# A minibinder against PTS sugar transporter subunit IIA

The target is the bacterial PTS sugar transporter subunit IIA.

Target sequence: MKLMDFLIPDAVEPNMKSTNKTDAIKELVALLKSAGAISNYDAVAKAILDREELGSTGIGEGIAVPHGKSELVDRVVAAFGRSEKGIDFQSEQDNIPARLIFLLVAPSGSSGPHLLALARISRLLRSKEFREKLLKSKSKSEILEIFRSED

Starting binder: QSSLRWLVRFAADFAGIDRTTARAAAEAFEDDDDVDDEELDDDVEEIASAPSDSEAKRRFLRMYERIKRRRRQ

All structures and binding effects described here come from computation, not from measurement.

## Side chains along helices 1 and 3

Binding to the target under the binder change Val44→Ala is predicted to be impaired relative to the starting design, which remains the current lead. Val44, on helix 3, rests against target Leu115, and with alanine the complex cannot be modelled reliably. The valine's branched side chain probably supplies hydrophobic contact that a lone methyl group cannot.

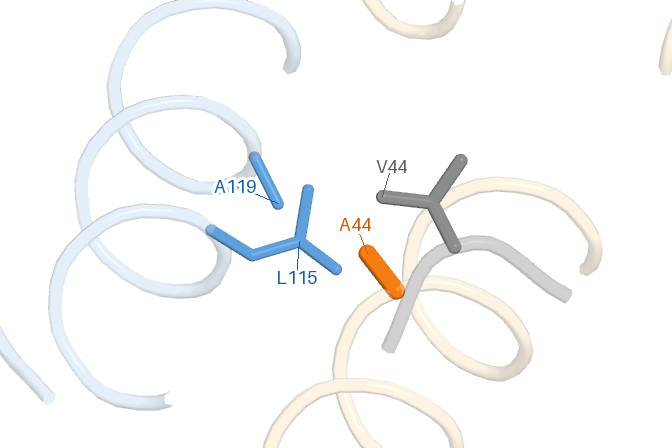
Val44→Ala near target Leu115 and Ala119, with the old side chain in gray, the new one in orange and target residues in blue. The close-ups each come from a single predicted structure, whose polar contacts are dashed; the text goes by what most predictions agree on, which may be fewer bonds.

With Arg9→Met in place, the binder is predicted to match the current lead. Neither side chain at this helix 1 position keeps a lasting hold on the target, so the charge appears dispensable here. Binder Arg5 settles against target Gln93 without apparent benefit, and the change is not kept.

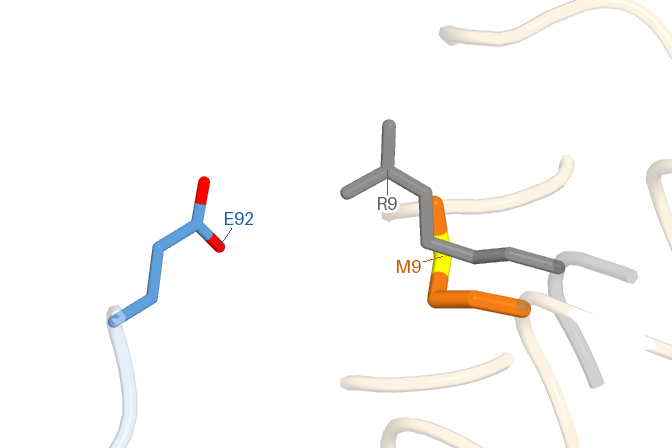
Arg9→Met near target Glu92.

If Glu45→Asn is introduced on helix 3, binding is expected to stay about the same. The glutamate lies against target Leu116, which the shorter asparagine only grazes. Elsewhere, binder Arg5 meets target Gln93 and binder Asp37 leaves target Arg126. The Leu116 contact seems to be a modest contributor, and the lead stands.

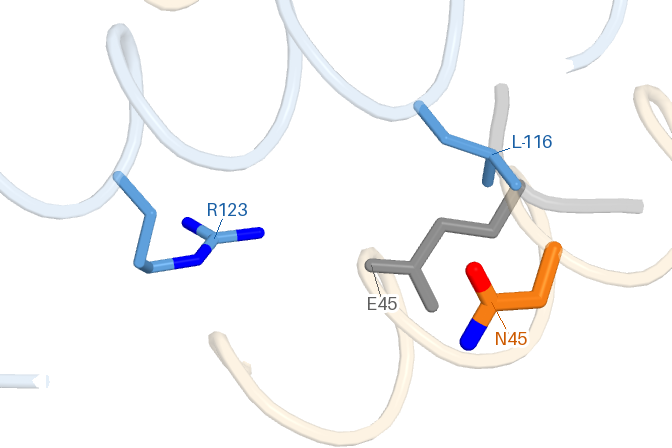
Glu45→Asn near target Leu116 and Arg123.

Following Ala48→Phe, computed affinity decreases sharply against the current lead. Ala48, further along helix 3, nestles among target Gly112, Leu115 and Leu116, whereas the mutant yields no trustworthy binding mode. Glycine lets a neighbouring helix approach closely, and there is probably no room for a ring.

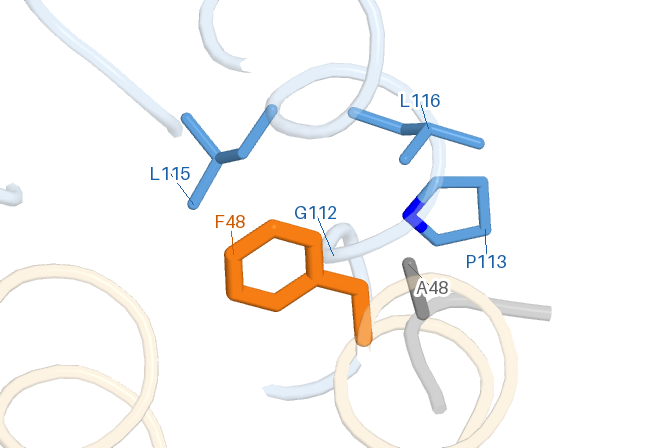
Ala48→Phe with target Gly112, Pro113, Leu115 and Leu116.

Predicted affinity for the Arg9→Pro mutant goes down. Neither residue engages the target consistently, yet the binder repositions: its Ser2 trades target Gln93 for Arg126, and its Phe10 picks up target Thr57 and Ile59. Since methionine is tolerated here, the likely cause is the backbone. Proline lacks the amide hydrogen that a helix needs and may distort helix 1.

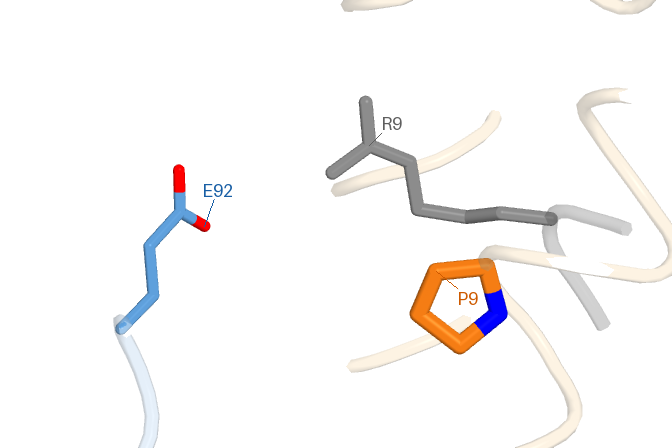
Arg9→Pro near target Glu92.

The mutant combining Gln1→Glu, Trp6→Lys and Glu30→Leu comes out far weaker in the prediction, with no dependable placement on the target. In the lead, binder Gln1 and Glu30 only brush target Arg126 and Gln93, respectively. Trp6 does more, lying against target Ser56 and Ile59 and hydrogen-bonding to the Gly58 backbone. Replacing that ring with a charge is the natural suspect, although the changes are not separated.

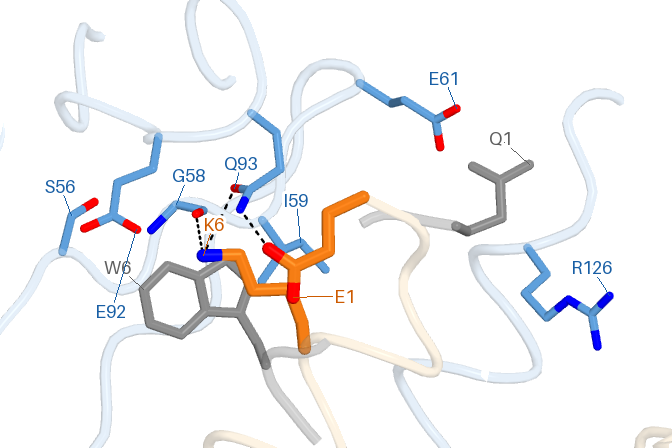
Trp6→Lys and Gln1→Glu with target Ser56, Gly58, Ile59 and Arg126.

Modelled binding under Glu45→Phe is impaired. The glutamate touches target Leu116, and a ring might seem a good partner for leucine, but the mutant gives no reliable complex. Given that asparagine is accepted, bulk or shape is a likelier problem than the lost charge.

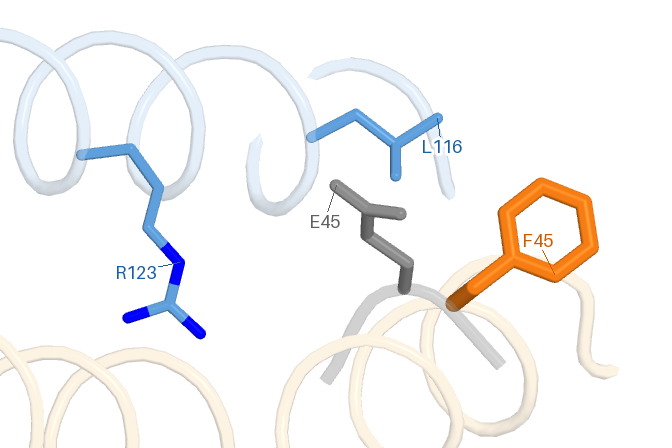
Glu45→Phe near target Leu116 and Arg123.

## The target's Gln93 loop and Leu115 helix

With Arg5→His in place, the binder is predicted to outperform the current lead by a wide margin. Arg5, on helix 1, only skims target Glu92 and Gln93, while histidine sits against Gln93 and hydrogen-bonds to it. Binder Ser2 also gains target Gly60 and Glu61, and binder Asp37 gains target Arg123, although binder Leu4 loses target Arg126. A compact polar ring plausibly seats against this loop better than a long, mobile arginine. This mutant becomes the lead.

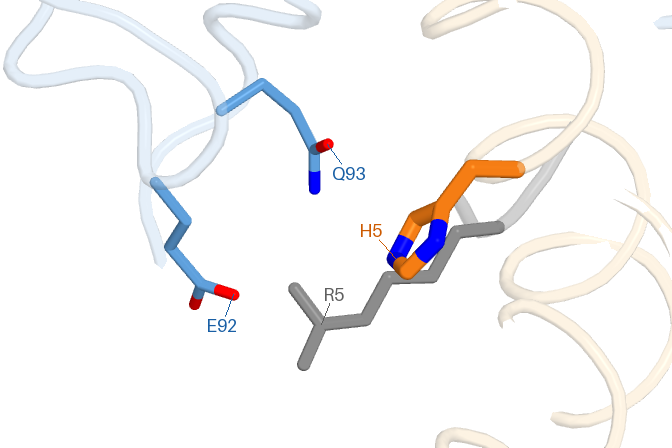
Arg5→His with target Glu92 and Gln93.

If Ala48→Gln is introduced, binding is expected to weaken greatly. The glutamine keeps alanine's contacts with target Gly112 and Leu115, adds Pro113, and hydrogen-bonds to the backbone of His114, Leu115 and Leu116. At the other end of the interface, however, binder Ser2 and His5 both lose target Gln93. Accommodating the longer side chain apparently disturbs the fit more than the new bonds repay.

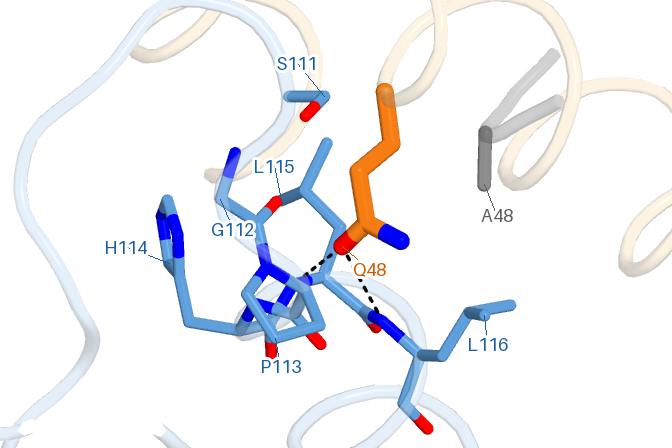
Ala48→Gln with target residues Ser111 through Leu116.

Following Ser2→Leu and Glu45→Met, computed affinity decreases relative to the current lead. At the start of helix 1, leucine retains the serine's contacts with target Gly60 and Glu61 but loses Gln93, while methionine meets target Leu116 as glutamate does. Binder Trp6, Leu7 and Phe14 lose target Glu92, Ser122 and Gly112, respectively. That suggests a looser helix 1, though neither change can be singled out.

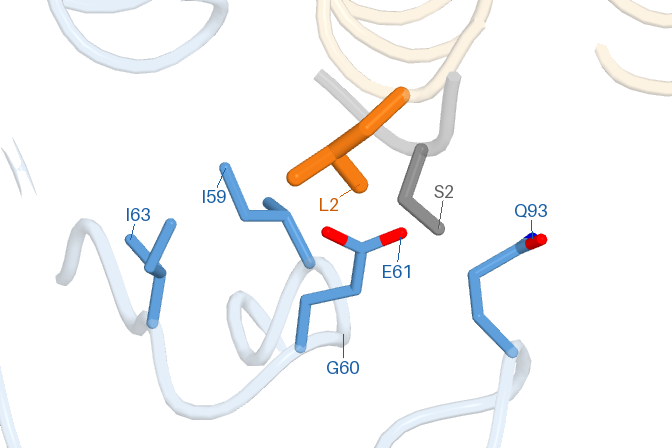
Ser2→Leu with target Gly60, Glu61 and Gln93.

Predicted affinity for the mutant carrying Ser2→Phe and Ala48→Asn goes down steeply. The phenylalanine gives up target Gly60 and Gln93 for Ile59 and Ile63, keeping Glu61. The asparagine holds target Leu115 but exchanges Gly112 and Leu116 for Pro113. The whole binder moves, and its His5 comes off target Gln93. Crowding at position 48 would fit the earlier mutants, but the ring at position 2 may also contribute.

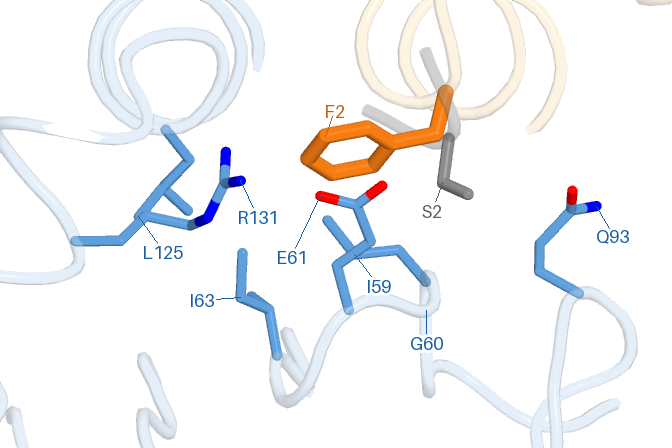
Ser2→Phe with target Ile59, Glu61, Ile63 and Gln93.

## The target's Ile59 and His67 surface and its arginines

Phe10→Glu together with Asp37→Phe registers as a loss in predicted binding. Phe10, on helix 1, covers target Val65, His67 and Leu118; glutamate keeps only Leu118 and forms a salt bridge with target Arg51. On helix 3, phenylalanine leans on target Arg126 but cannot reproduce the aspartate's salt bridges to Arg123 and Arg126. Either loss, of hydrophobic cover or of charge pairing, could explain the result.

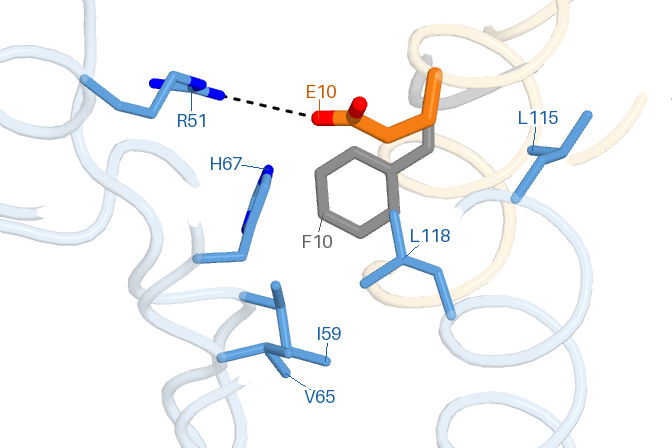
Phe10→Glu with target Arg51, Val65, His67 and Leu118.

Binding under Ser2→Pro, Asp37→Glu and Glu38→Asp is predicted to be improved. Proline keeps the serine's contacts with target Glu61 and Gln93, though not Gly60, and its rigid ring is generally well accepted at the start of a helix. The acids now divide the target's arginines: Glu37 pairs with Arg126, and Asp38 pairs with Arg123, where Glu38 had no stable partner. Binder Leu4 also regains target Arg126. The credit cannot be apportioned, and all three changes pass into the new lead.

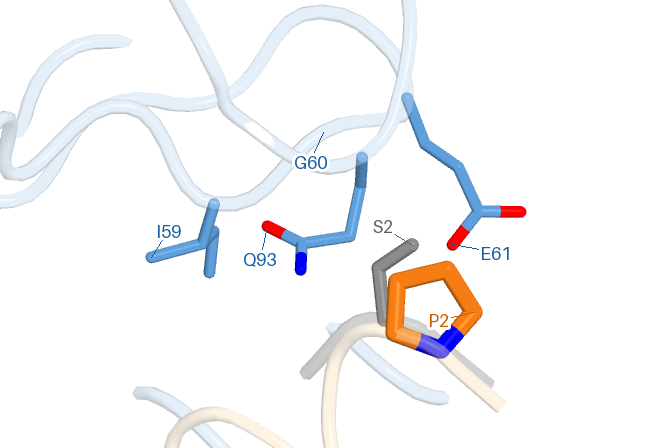
Ser2→Pro with target Ile59, Gly60, Glu61 and Gln93.

With Ser3→Leu and Phe14→His in place, the binder is predicted to outperform the current lead. Ser3 offers a backbone hydrogen bond to target Ser122, whereas leucine reaches target Ile59, Leu125 and Arg126, a good environment for an aliphatic side chain. Further along helix 1, histidine gives up the phenylalanine's contact with target Gly112, keeps Ser111 and Leu115, and hydrogen-bonds to both the side chain and backbone of Ser111. Binder Pro2 also gains target Ile59. Either change could be responsible, and both are carried forward.

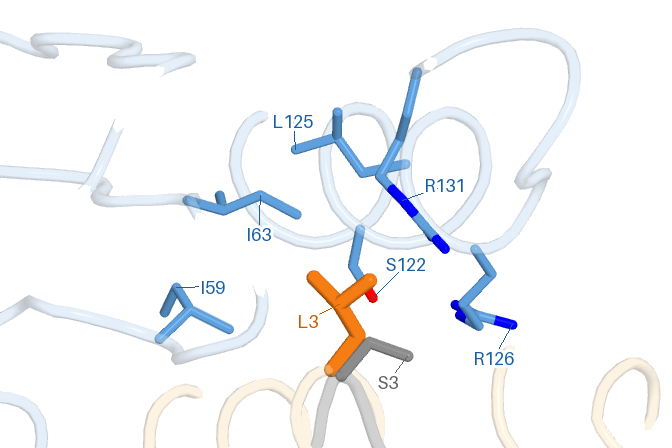
Ser3→Leu with target Ile59, Ser122, Leu125 and Arg126.

If Trp6→Phe, Phe10→Met and Asp13→Glu are introduced, binding is expected to stay about the same. Trp6 touches target Ile59, and phenylalanine extends this to Val65, His67 and Leu118. Methionine keeps Phe10's contact with target Leu118 but loses His67, and neither acid at position 13 finds a lasting partner. The hydrophobic pair may simply be sharing the same surface differently. The lead is unchanged.

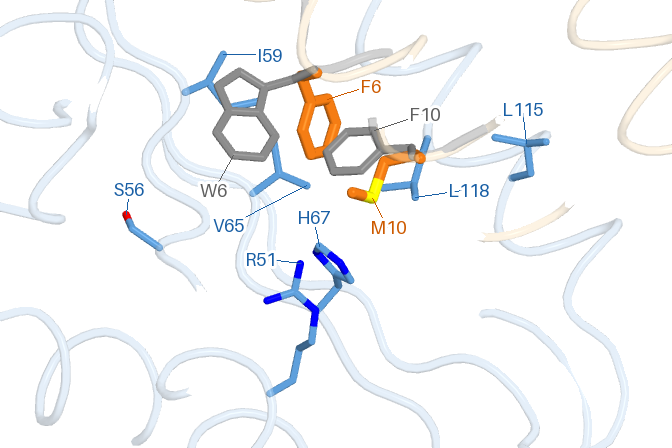
Trp6→Phe and Phe10→Met with target Ile59, Val65, His67 and Leu118.

## The central hydrophobic face and its rim

Following Leu7→Phe, Glu37→Asp and Ala48→Ile, computed affinity falls far below that of the current lead, and no credible complex emerges. In the lead, binder Leu7 fits against target Ala119 and Ser122, Glu37 pairs with target Arg126, and Ala48 sits by target Gly112, Leu115 and Leu116. Aspartate at 37 served in earlier leads, so overfilling at position 7, 48 or both is the likelier explanation.

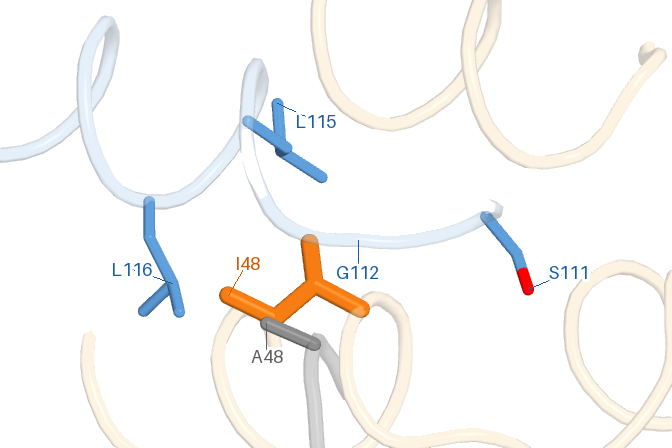
Ala48→Ile with target Ser111, Gly112, Leu115 and Leu116.

Predicted affinity for the Trp6→Phe mutant stays about the same. On its own, phenylalanine again adds target Val65, His67 and Leu118 to the tryptophan's Ile59 contact. Binder Phe10 gains target His114 and Leu115, while binder Arg23, on helix 2, loses its salt bridge to target Glu92. Either aromatic ring seems adequate, and the lead keeps tryptophan.

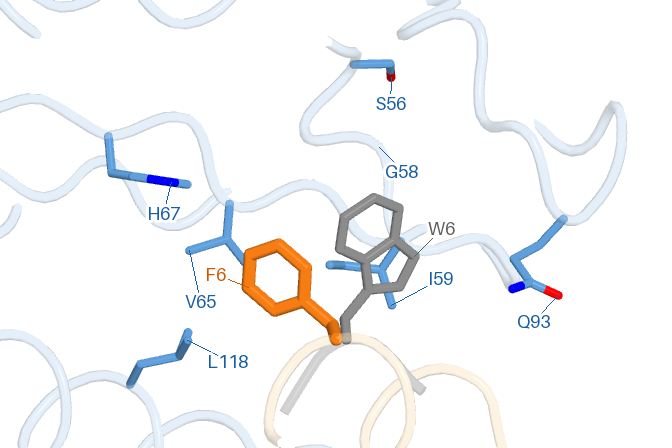
Trp6→Phe with target Ile59, Val65, His67 and Leu118.

The combination of Trp6→Glu, Arg9→Met and Phe10→Gln shows a large drop in predicted binding. Glutamate loses the tryptophan's hold on target Ile59, and glutamine retains target Leu118 but not His67. Methionine removes a salt bridge that Arg9 makes with target Glu92 in this lead. Turning both rings polar probably leaves the hydrophobic surface poorly covered, though the lost bridge may matter too.

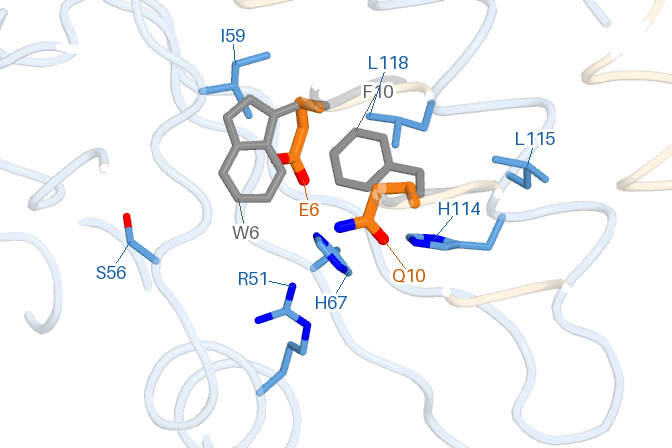
Phe10→Gln and Trp6→Glu with target Ile59, His67 and Leu118.

Modelled binding under Pro2→Gly, Arg9→Phe and Ala11→Phe is severely impaired. Glycine loses the proline's contacts with target Ile59, Glu61 and Gln93, and Phe9 cannot pair with target Glu92. Phe11 keeps the alanine's contact with target Leu115 and adds Ala119, but binder Val44 and Ala48 both lose Leu115. The ring at 11 may be displacing helix 3, although its effect is not separated from the losses on helix 1.

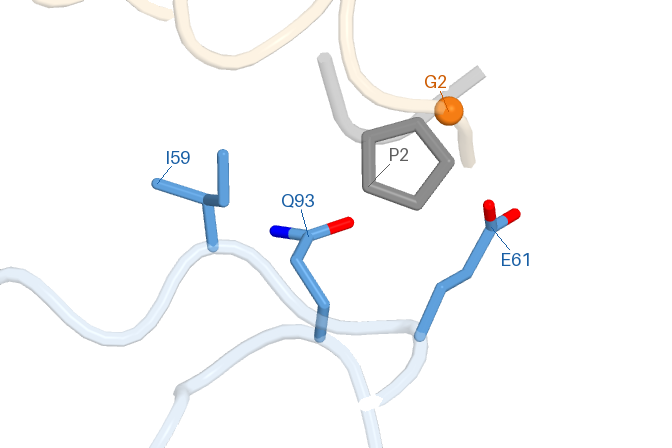
Pro2→Gly with target Ile59, Glu61 and Gln93.

## What the target wants from a binder

The best design carries Ser2→Pro, Ser3→Leu, Arg5→His, Phe14→His, Asp37→Glu and Glu38→Asp. Its interface is modelled with confidence, and it is predicted to bind far better than the starting design.

Final binder: QPLLHWLVRFAADHAGIDRTTARAAAEAFEDDDDVDEDELDDDVEEIASAPSDSEAKRRFLRMYERIKRRRRQ

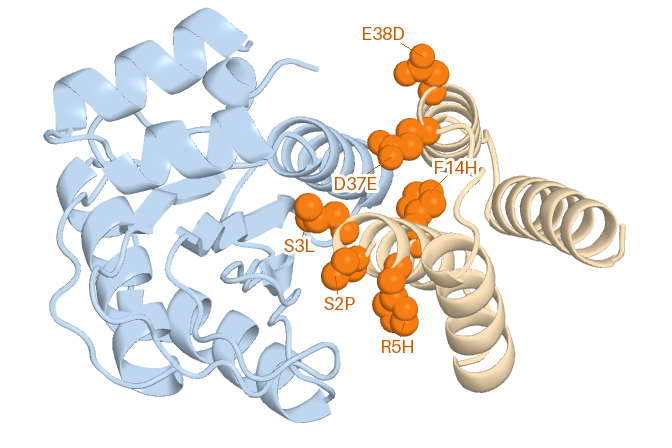
The final complex, with the target in pale blue, the binder in pale orange and side chains that differ from the start as orange spheres.

The predictions favor a snug hydrophobic centre, with binder Ala11, Val44 and Ala48 around target Leu115 and binder Leu7 against target Ala119 and Ser122. Position 48 should stay small, since every mutant enlarging it fares much worse, and position 44 prefers valine to alanine. Binder positions 6 and 10 suit large nonpolar side chains over target Ile59, His67 and Leu118. Tryptophan or phenylalanine serves at 6, and methionine is tolerated at 10 alongside Phe6.

At the rim, the clearest predicted gain is binder His5 against target Gln93. Binder Pro2 beside that loop, Leu3 against target Ile59 and Leu125, and His14 bonded to target Ser111 are also favored, though each arrives with other changes. Acids at binder positions 37, 38 and 41 complement target Arg123 and Arg126, while binder Arg9 and Arg23 pair with target Glu92.

The predictions argue against proline within helix 1 at position 9 and phenylalanine at 45. Less directly, they discourage polar replacements at 6 and 10 and added bulk at 2, 7 and 11. A new contact seems worthwhile only when both helices stay seated on the target.